The starting design is a 64-residue, three-helix minibinder set against the bacterial phosphohistidine phosphatase SixA. All structures and binding changes described here are computed predictions rather than observations.

Target sequence: MRVYLVQHGEAHPEEVSPERELTPRGRGDVEQAAALLERCGVRVTKVYHSGKTRARQTAEFLARRLAPGIAPEALSGINPNDAVGPFAERMRGWSEDALVAGHMPFVGRLAALLVTGRETPPAVAFRPGSVACLERDAEGRWVVAWMLRPELLST

Starting binder: MTEEERRELIAEFQREEAEYDPARPVPNLEAMSDEELLVYLLNMVDDDGPLGRRAAEAYRELRR

This is the structural model for those sequences.
Amino acid sequence: MRVYLVQHGEAHPEEVSPERELTPRGRGDVEQAAALLERCGVRVTKVYHSGKTRARQTAEFLARRLAPGIAPEALSGINPNDAVGPFAERMRGWSEDALVAGHMPFVGRLAALLVTGRETPPAVAFRPGSVACLERDAEGRWVVAWMLRPELLST
Amino acid sequence: MTEEERRELIAEFQREEAEYDPARPVPNLEAMSDEELLVYLLNMVDDDGPLGRRAAEAYRELRR
Repeated sequence: MRVYLVQHGEAHPEEVSPERELTPRGRGDVEQAAALLERCGVRVTKVYHSGKTRARQTAEFLARRLAPGIAPEALSGINPNDAVGPFAERMRGWSEDALVAGHMPFVGRLAALLVTGRETPPAVAFRPGSVACLERDAEGRWVVAWMLRPELLST
Repeated sequence: MTEEERRELIAEFQREEAEYDPARPVPNLEAMSDEELLVYLLNMVDDDGPLGRRAAEAYRELRR
């Protein structure tokens, strides 16, 4: 089973966008990642986000290519400084491939907790627009399959 | 923002990064413009936390 942890694309400060929508760079990064992952055959049947506009927009751009016909859902408990332990426990019950658009430091701490058993040090280095693919084996152990950072796609 | 304010924001972020990843350097924050730095910080930290609020206030002052 695979879970894709995503840090939302770069978002505007509130002074520029009251809802902190994605910047043109943030949107571009996410769209490029979505196009690559689609070509690689990445598909999910669940798409989640924090409810914050920047995470929702990121989830929507990814879902268009990776989960056509699936509406992203807002989840509670994945805000930047929410405790990762409760969410990791909820993930134990997941059986479908899923994408979660969230925030630093939460997604970094969650990835580390799943892979190493500790929230720090990090298992992967997130930047806005990053996608980490985590795989869970039959024994419930998590590994990082790959990490995609936007600079690998920029031209 | 002032050069002192810029150094303080970078230092606080690096302390948080060192607690998170003490062996891993961050991007070259000193090479960023003030605006680039503040946007980066607002995308890497809890925007409702102390550092996020400081970065947001500095951004408002930059825009004046």

The binder's second helix and the following loop form the centre of the interface. Its Leu42 rests on target Pro13, its Asn43 hydrogen-bonds with target Gln7 and Ala11, and its Asp47 forms salt bridges with target Arg20 and Arg54. On one flank, helix 3 lies against target Pro13, Glu15 and Val16. On the other, the end of helix 1 meets target Met104 and Pro122. Below, residues belong to the binder unless assigned to the target. Each round mutates the working design, the best so far, and only improvements are carried forward.

The first round tries L42W/N43G in helix 2. Besides the contacts just described, Leu42 bonds through its backbone to target Arg20, and Asn43 leans on target Glu10. Predicted binding is greatly reduced, and no reliable pose emerges. The bulky indole may not fit, or glycine may loosen the helix while giving up a side-chain hydrogen bond.

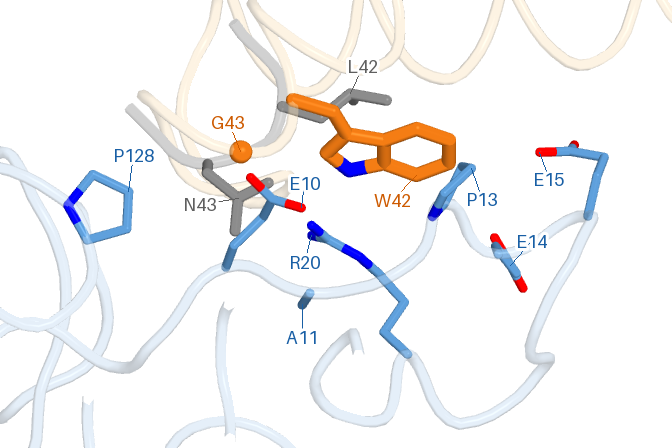
L42W/N43G, with old side chains gray, new ones orange, and target residues, including Glu10, Ala11, Pro13 and Arg20, blue. These views use one predicted model apiece and draw its polar contacts as dashes; the text follows the consensus of the predictions, so the two can differ.

G49T replaces a loop glycine that has no lasting contact with the target. Computed binding goes down sharply, again without a dependable pose. The loop may need a backbone conformation that glycine adopts easily and branched threonine does not.

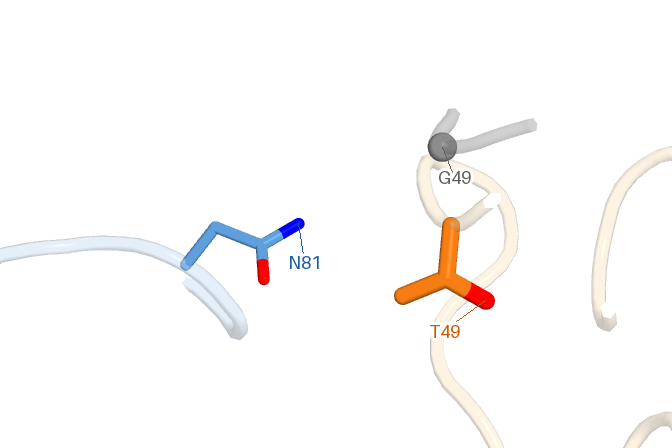
G49T beside target Asn81.

Next comes Y20A/R24F/Y40F. Tyr20 in helix 1 touches target Met104, Gly108, Thr120 and Pro122, loop residue Arg24 has no stable partner, and Tyr40 in helix 2 hydrogen-bonds to target Arg127. The variant ranks better and becomes the working design. Ala20 and Phe40 only graze the target, while Phe24 settles on target Pro122. An aromatic ring suits proline's nonpolar face, though the three effects cannot be separated.

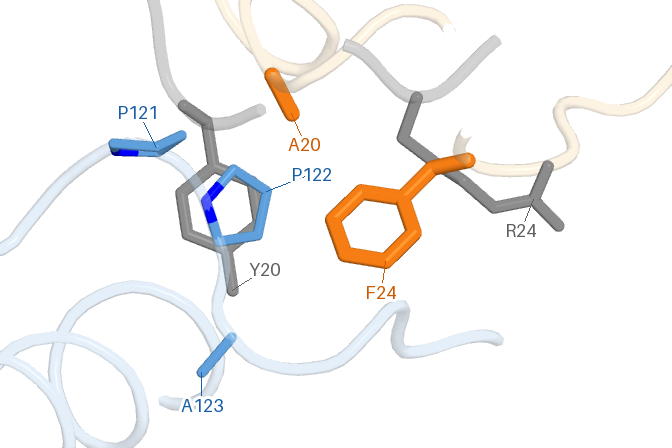
Y20A/R24F near target Pro121 and Pro122, with the old binder overlaid on the new pose.

L42A/A56Q trims the leucine on target Pro13 and lengthens a helix 3 alanine that brushes target Glu15. The pair is predicted to bind more weakly. Ala42 keeps the backbone bond to target Arg20 but leaves the proline, and Gln56 lies against target Glu14, hydrogen-bonding to its backbone. The lost nonpolar contact seems to outweigh that gain.

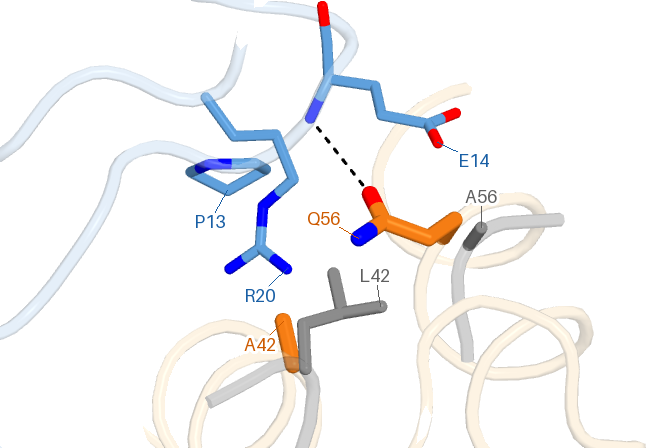
L42A/A56Q with target Pro13, Glu14 and Arg20.

In E17M/L41I, Glu17 of helix 1 lightly touches target Met104 and Pro105, while Leu41 of helix 2 has no regular target partner. Predicted binding is improved, and both mutations are kept. Neither new side chain makes much contact, but Phe24 now reaches target Ala125 and Phe40 rests on target Arg127. Removing a charge beside a nonpolar patch may help, as may a shift in the binder's own packing.

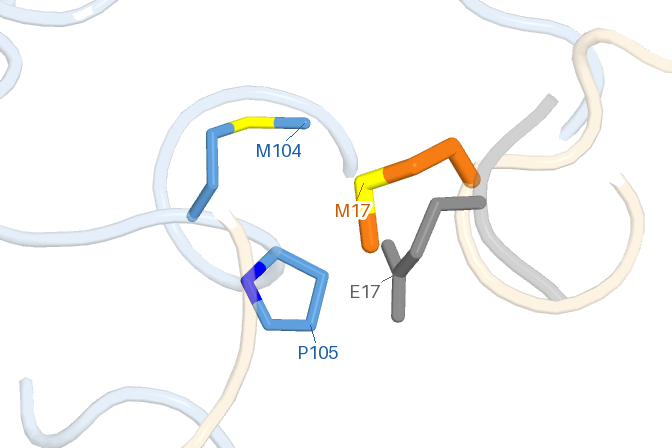
E17M next to target Met104 and Pro105.

V26L/L42A/A56Q alters a loop valine that skims target Arg127, the leucine on target Pro13, and Ala56, now clear of the target. Predicted binding is essentially unchanged. Leu26 stays peripheral, Ala42 loses the proline, and Gln56 again engages target Glu14, so gains and losses may cancel.

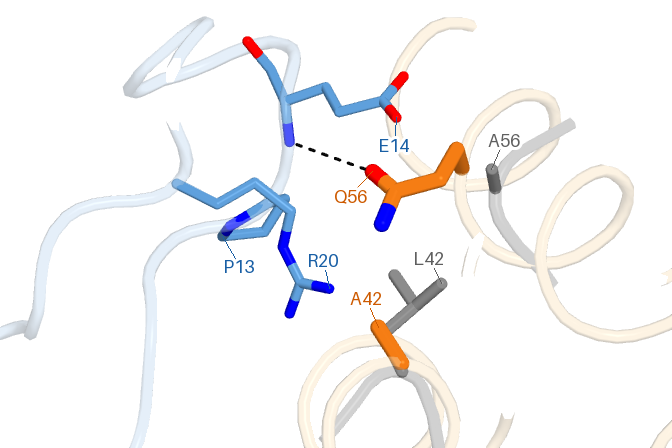
L42A/A56Q among target Pro13, Glu14 and Arg20.

A56Q is then tried alone, at that same untouched alanine. It ranks about the same and is not kept. The hydrogen bond to the backbone of target Glu14 forms, but perhaps only repays the cost of taking a flexible amide out of water.

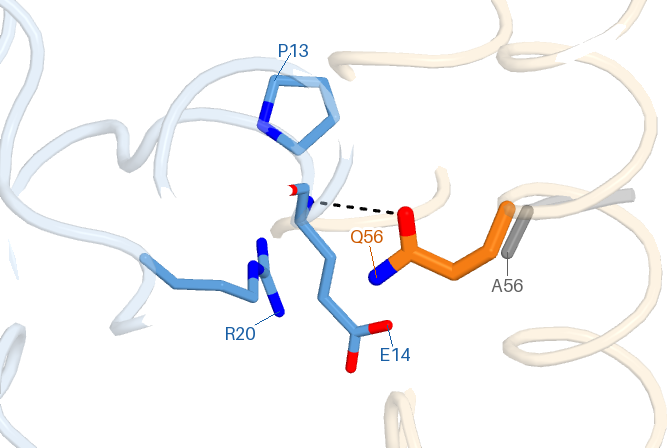
A56Q facing target Pro13 and Glu14.

M17W/M44Y/Y59V changes all three helices. Met17 sits at the edge of the target's Met104 patch, Met44 presses on target Met104 and Pro128, and Tyr59 covers target Pro13, Glu15 and Val16. The variant ranks far worse, with no trustworthy pose. Rigid rings may crowd spaces that flexible methionines fit, and valine may be too small to replace the tyrosine.

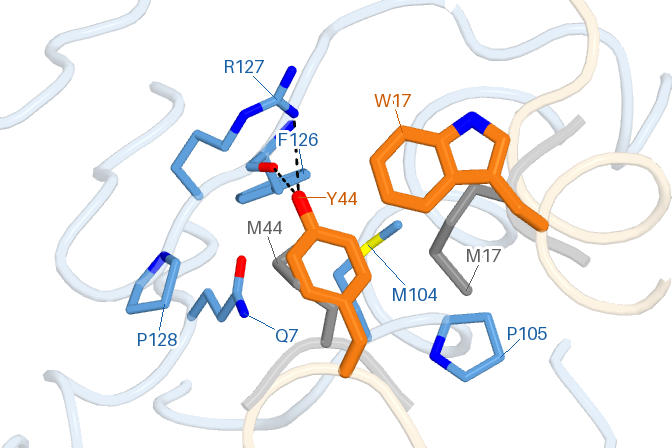
M17W/M44Y with target Gln7, Met104, Pro105 and Pro128.

V26L/L42A returns to the valine near target Arg127 and the leucine on target Pro13. Computed binding goes down steeply. Leu26 adds no contact, and Ala42 scarcely reaches even target Arg20. This variant differs from the neutral V26L/L42A/A56Q only in lacking Gln56, which suggests that the glutamine, though neutral alone, supports this flank when Leu42 is gone.

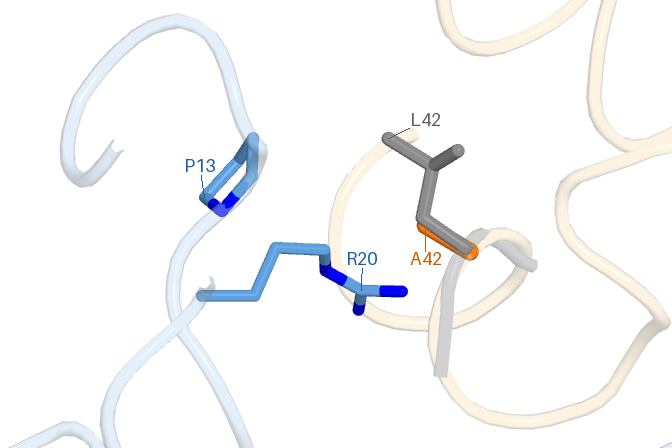
L42A beside target Pro13 and Arg20.

The next round is Q14R/E19R/D21L/A56Q. Glu19 in helix 1 forms a salt bridge with target Arg127, whereas Gln14, Ala56 and loop residue Asp21 have no persistent contacts. The variant is predicted to bind more tightly and becomes the working design. Leu21 spreads across target Met104, Pro105, Gly108, Arg109 and Pro122, and neighbouring Ala20, Pro22 and Phe24 gain contacts. Gln56 bonds to target Glu14, while the new arginines touch little or nothing. Leucine covering a largely nonpolar patch is a plausible cause, but it is not tested alone.

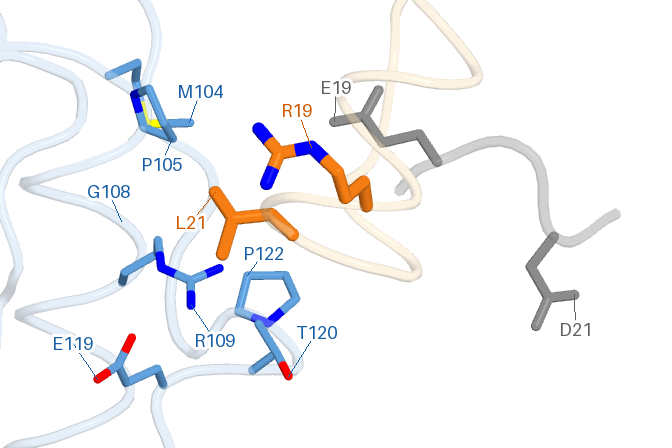
E19R/D21L near target Met104, Pro105, Arg109 and Pro122, with the old binder overlaid on the new pose.

Y59F removes the hydroxyl from the helix 3 ring lying on target Pro13, Glu15 and Val16. Computed binding holds about level, so tyrosine stays. Phenylalanine keeps the same partners, implying that the ring does the work.

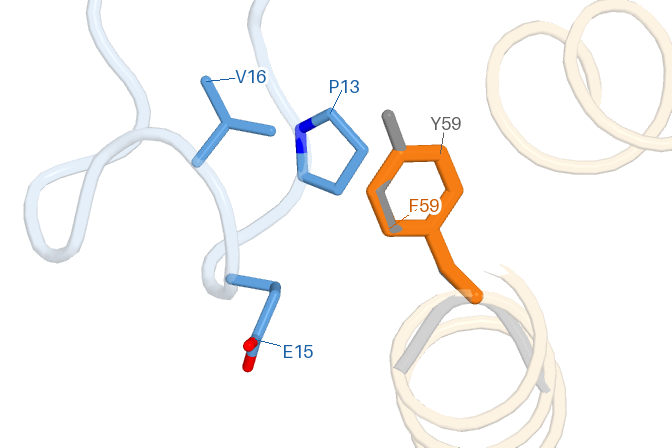
Y59F against target Pro13, Glu15 and Val16.

In A20Y/Q56Y, Ala20 touches target Pro105 and bonds through its backbone to target Arg109, while Gln56 holds target Glu14. Predicted binding is reduced. Tyr20 contacts target Pro105, Arg109 and Thr120, and Tyr56 adds target Pro13 and Arg20, but Leu21 loses target Pro105, Gly108 and Arg109. The ring at position 20 may displace a better-fitting neighbour, although Tyr56 could share the blame.

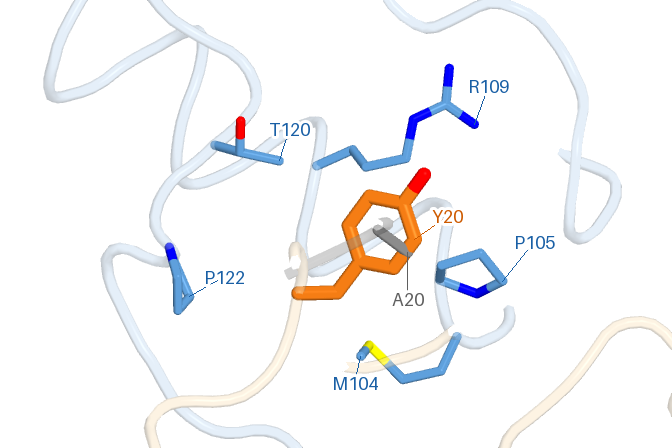
A20Y near target Pro105, Arg109 and Thr120, with the old binder overlaid on the new pose.

A18E puts an acid at a helix 1 position with no settled target contact. Computed binding goes up, and the mutation is retained. Glu18 finds no target partner either, so the contacts do not explain the gain.

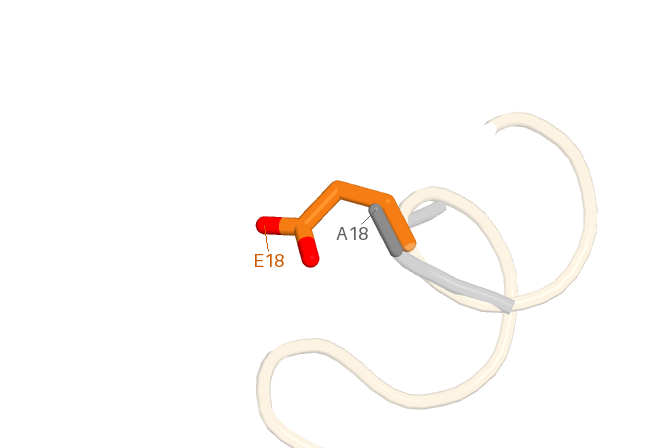
A18E, with no target residue near enough to draw.

P27S/D48F/Q56V replaces a loop proline grazing target Arg127, a loop aspartate close to the like charge of target Glu14, and the glutamine bonded to that glutamate. The variant is predicted to bind far more weakly. Ser27 and Phe48 make no stable contacts, Val56 rests on target Glu15 without the hydrogen bond, and Ala20 and Leu21 lose part of their footing. Altered loop shapes and the missing bond may outweigh any relief of repulsion.

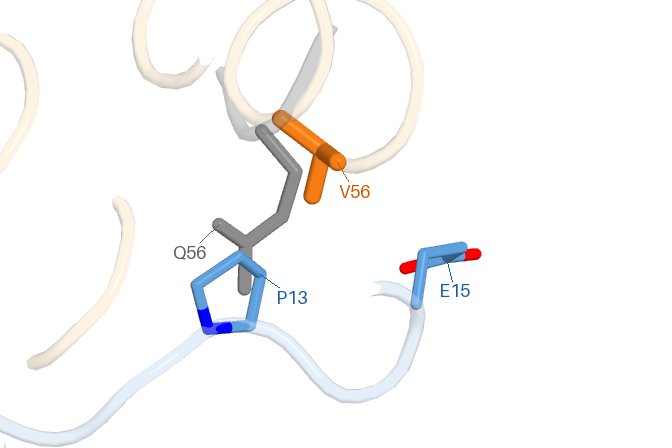
Q56V by target Pro13 and Glu15, with the old binder overlaid on the new pose.

L21F/D47T changes the leucine on the target's Met104 patch and the aspartate paired with target Arg20 and Arg54. It ranks worse. Phe21 keeps the leucine's partners and adds target Thr120, while Thr47 hydrogen-bonds to target Arg20 but cannot form either salt bridge. The lost charge is the likelier cause, though the larger ring may contribute.

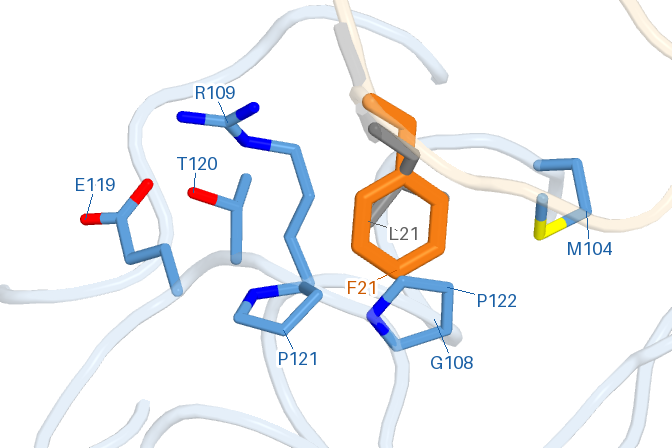
L21F among target Met104, Gly108, Arg109, Thr120 and Pro122.

N28D alters a loop residue without a consistent target partner. Predicted binding is about unchanged, and Asn28 remains. The aspartate likewise stays out of the interface.

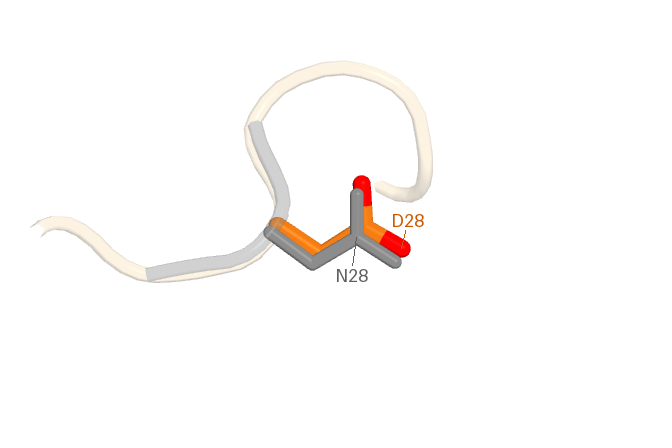
N28D, with no target residue within drawing range.

V26L is tried by itself, on the loop valine that skims target Arg127. Predicted binding is improved, and the leucine is kept. It too only brushes that arginine, but Phe40 regains its contact there, so the benefit may be indirect. This also points to L42A as the liability in V26L/L42A, although the background has since changed.

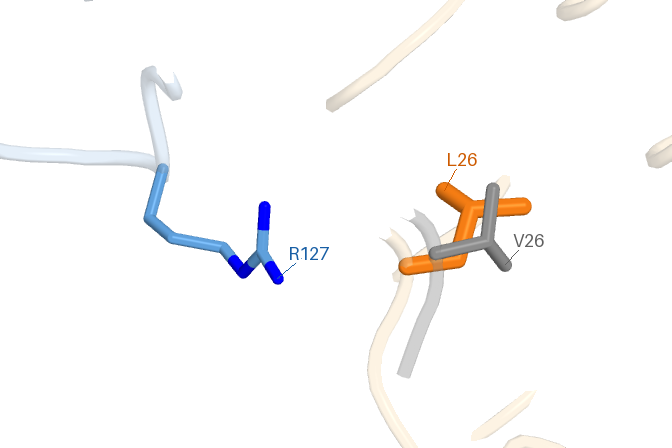
V26L beside target Arg127.

This variant is the best overall and ranks far better than the start. It carries Q14R/E17M/A18E/E19R/Y20A/D21L/R24F/V26L/Y40F/L41I/A56Q, and its interface is modelled with confidence.

Final binder: MTEEERRELIAEFRREMERALPAFPLPNLEAMSDEELLVFILNMVDDDGPLGRRAQEAYRELRR

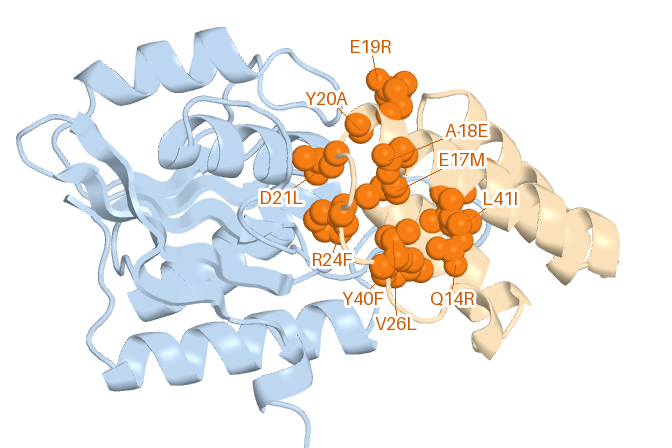
The final complex, with the target pale blue, the binder pale orange, and side chains that differ from the start as orange spheres.

Against SixA, the predictions favor a polar centre held between nonpolar flanks. In the centre, Asn43 hydrogen-bonds to target Gln7 and Ala11, Asp46 bonds to target Asn81, and an acid at position 47 meets target Arg20 and Arg54. The target's Met104, Pro105 and Pro122 surface is best served by hydrophobic side chains, here Leu21, Phe24 and Met44, with a small residue at position 20. Nearby, Phe40 rests on target Arg127, and leucine is preferred to valine at position 26. On the other flank, target Pro13 calls for leucine at 42 and an aromatic ring at 59, backed by the Gln56 bond to target Glu14.

The predictions argue against replacing Gly49 with threonine. Less directly, since these mutations came in combinations, they also disfavor shrinking or greatly enlarging Leu42, removing the Asn43 side chain, neutralizing Asp47, and crowding positions 17, 20 and 44 with large rings.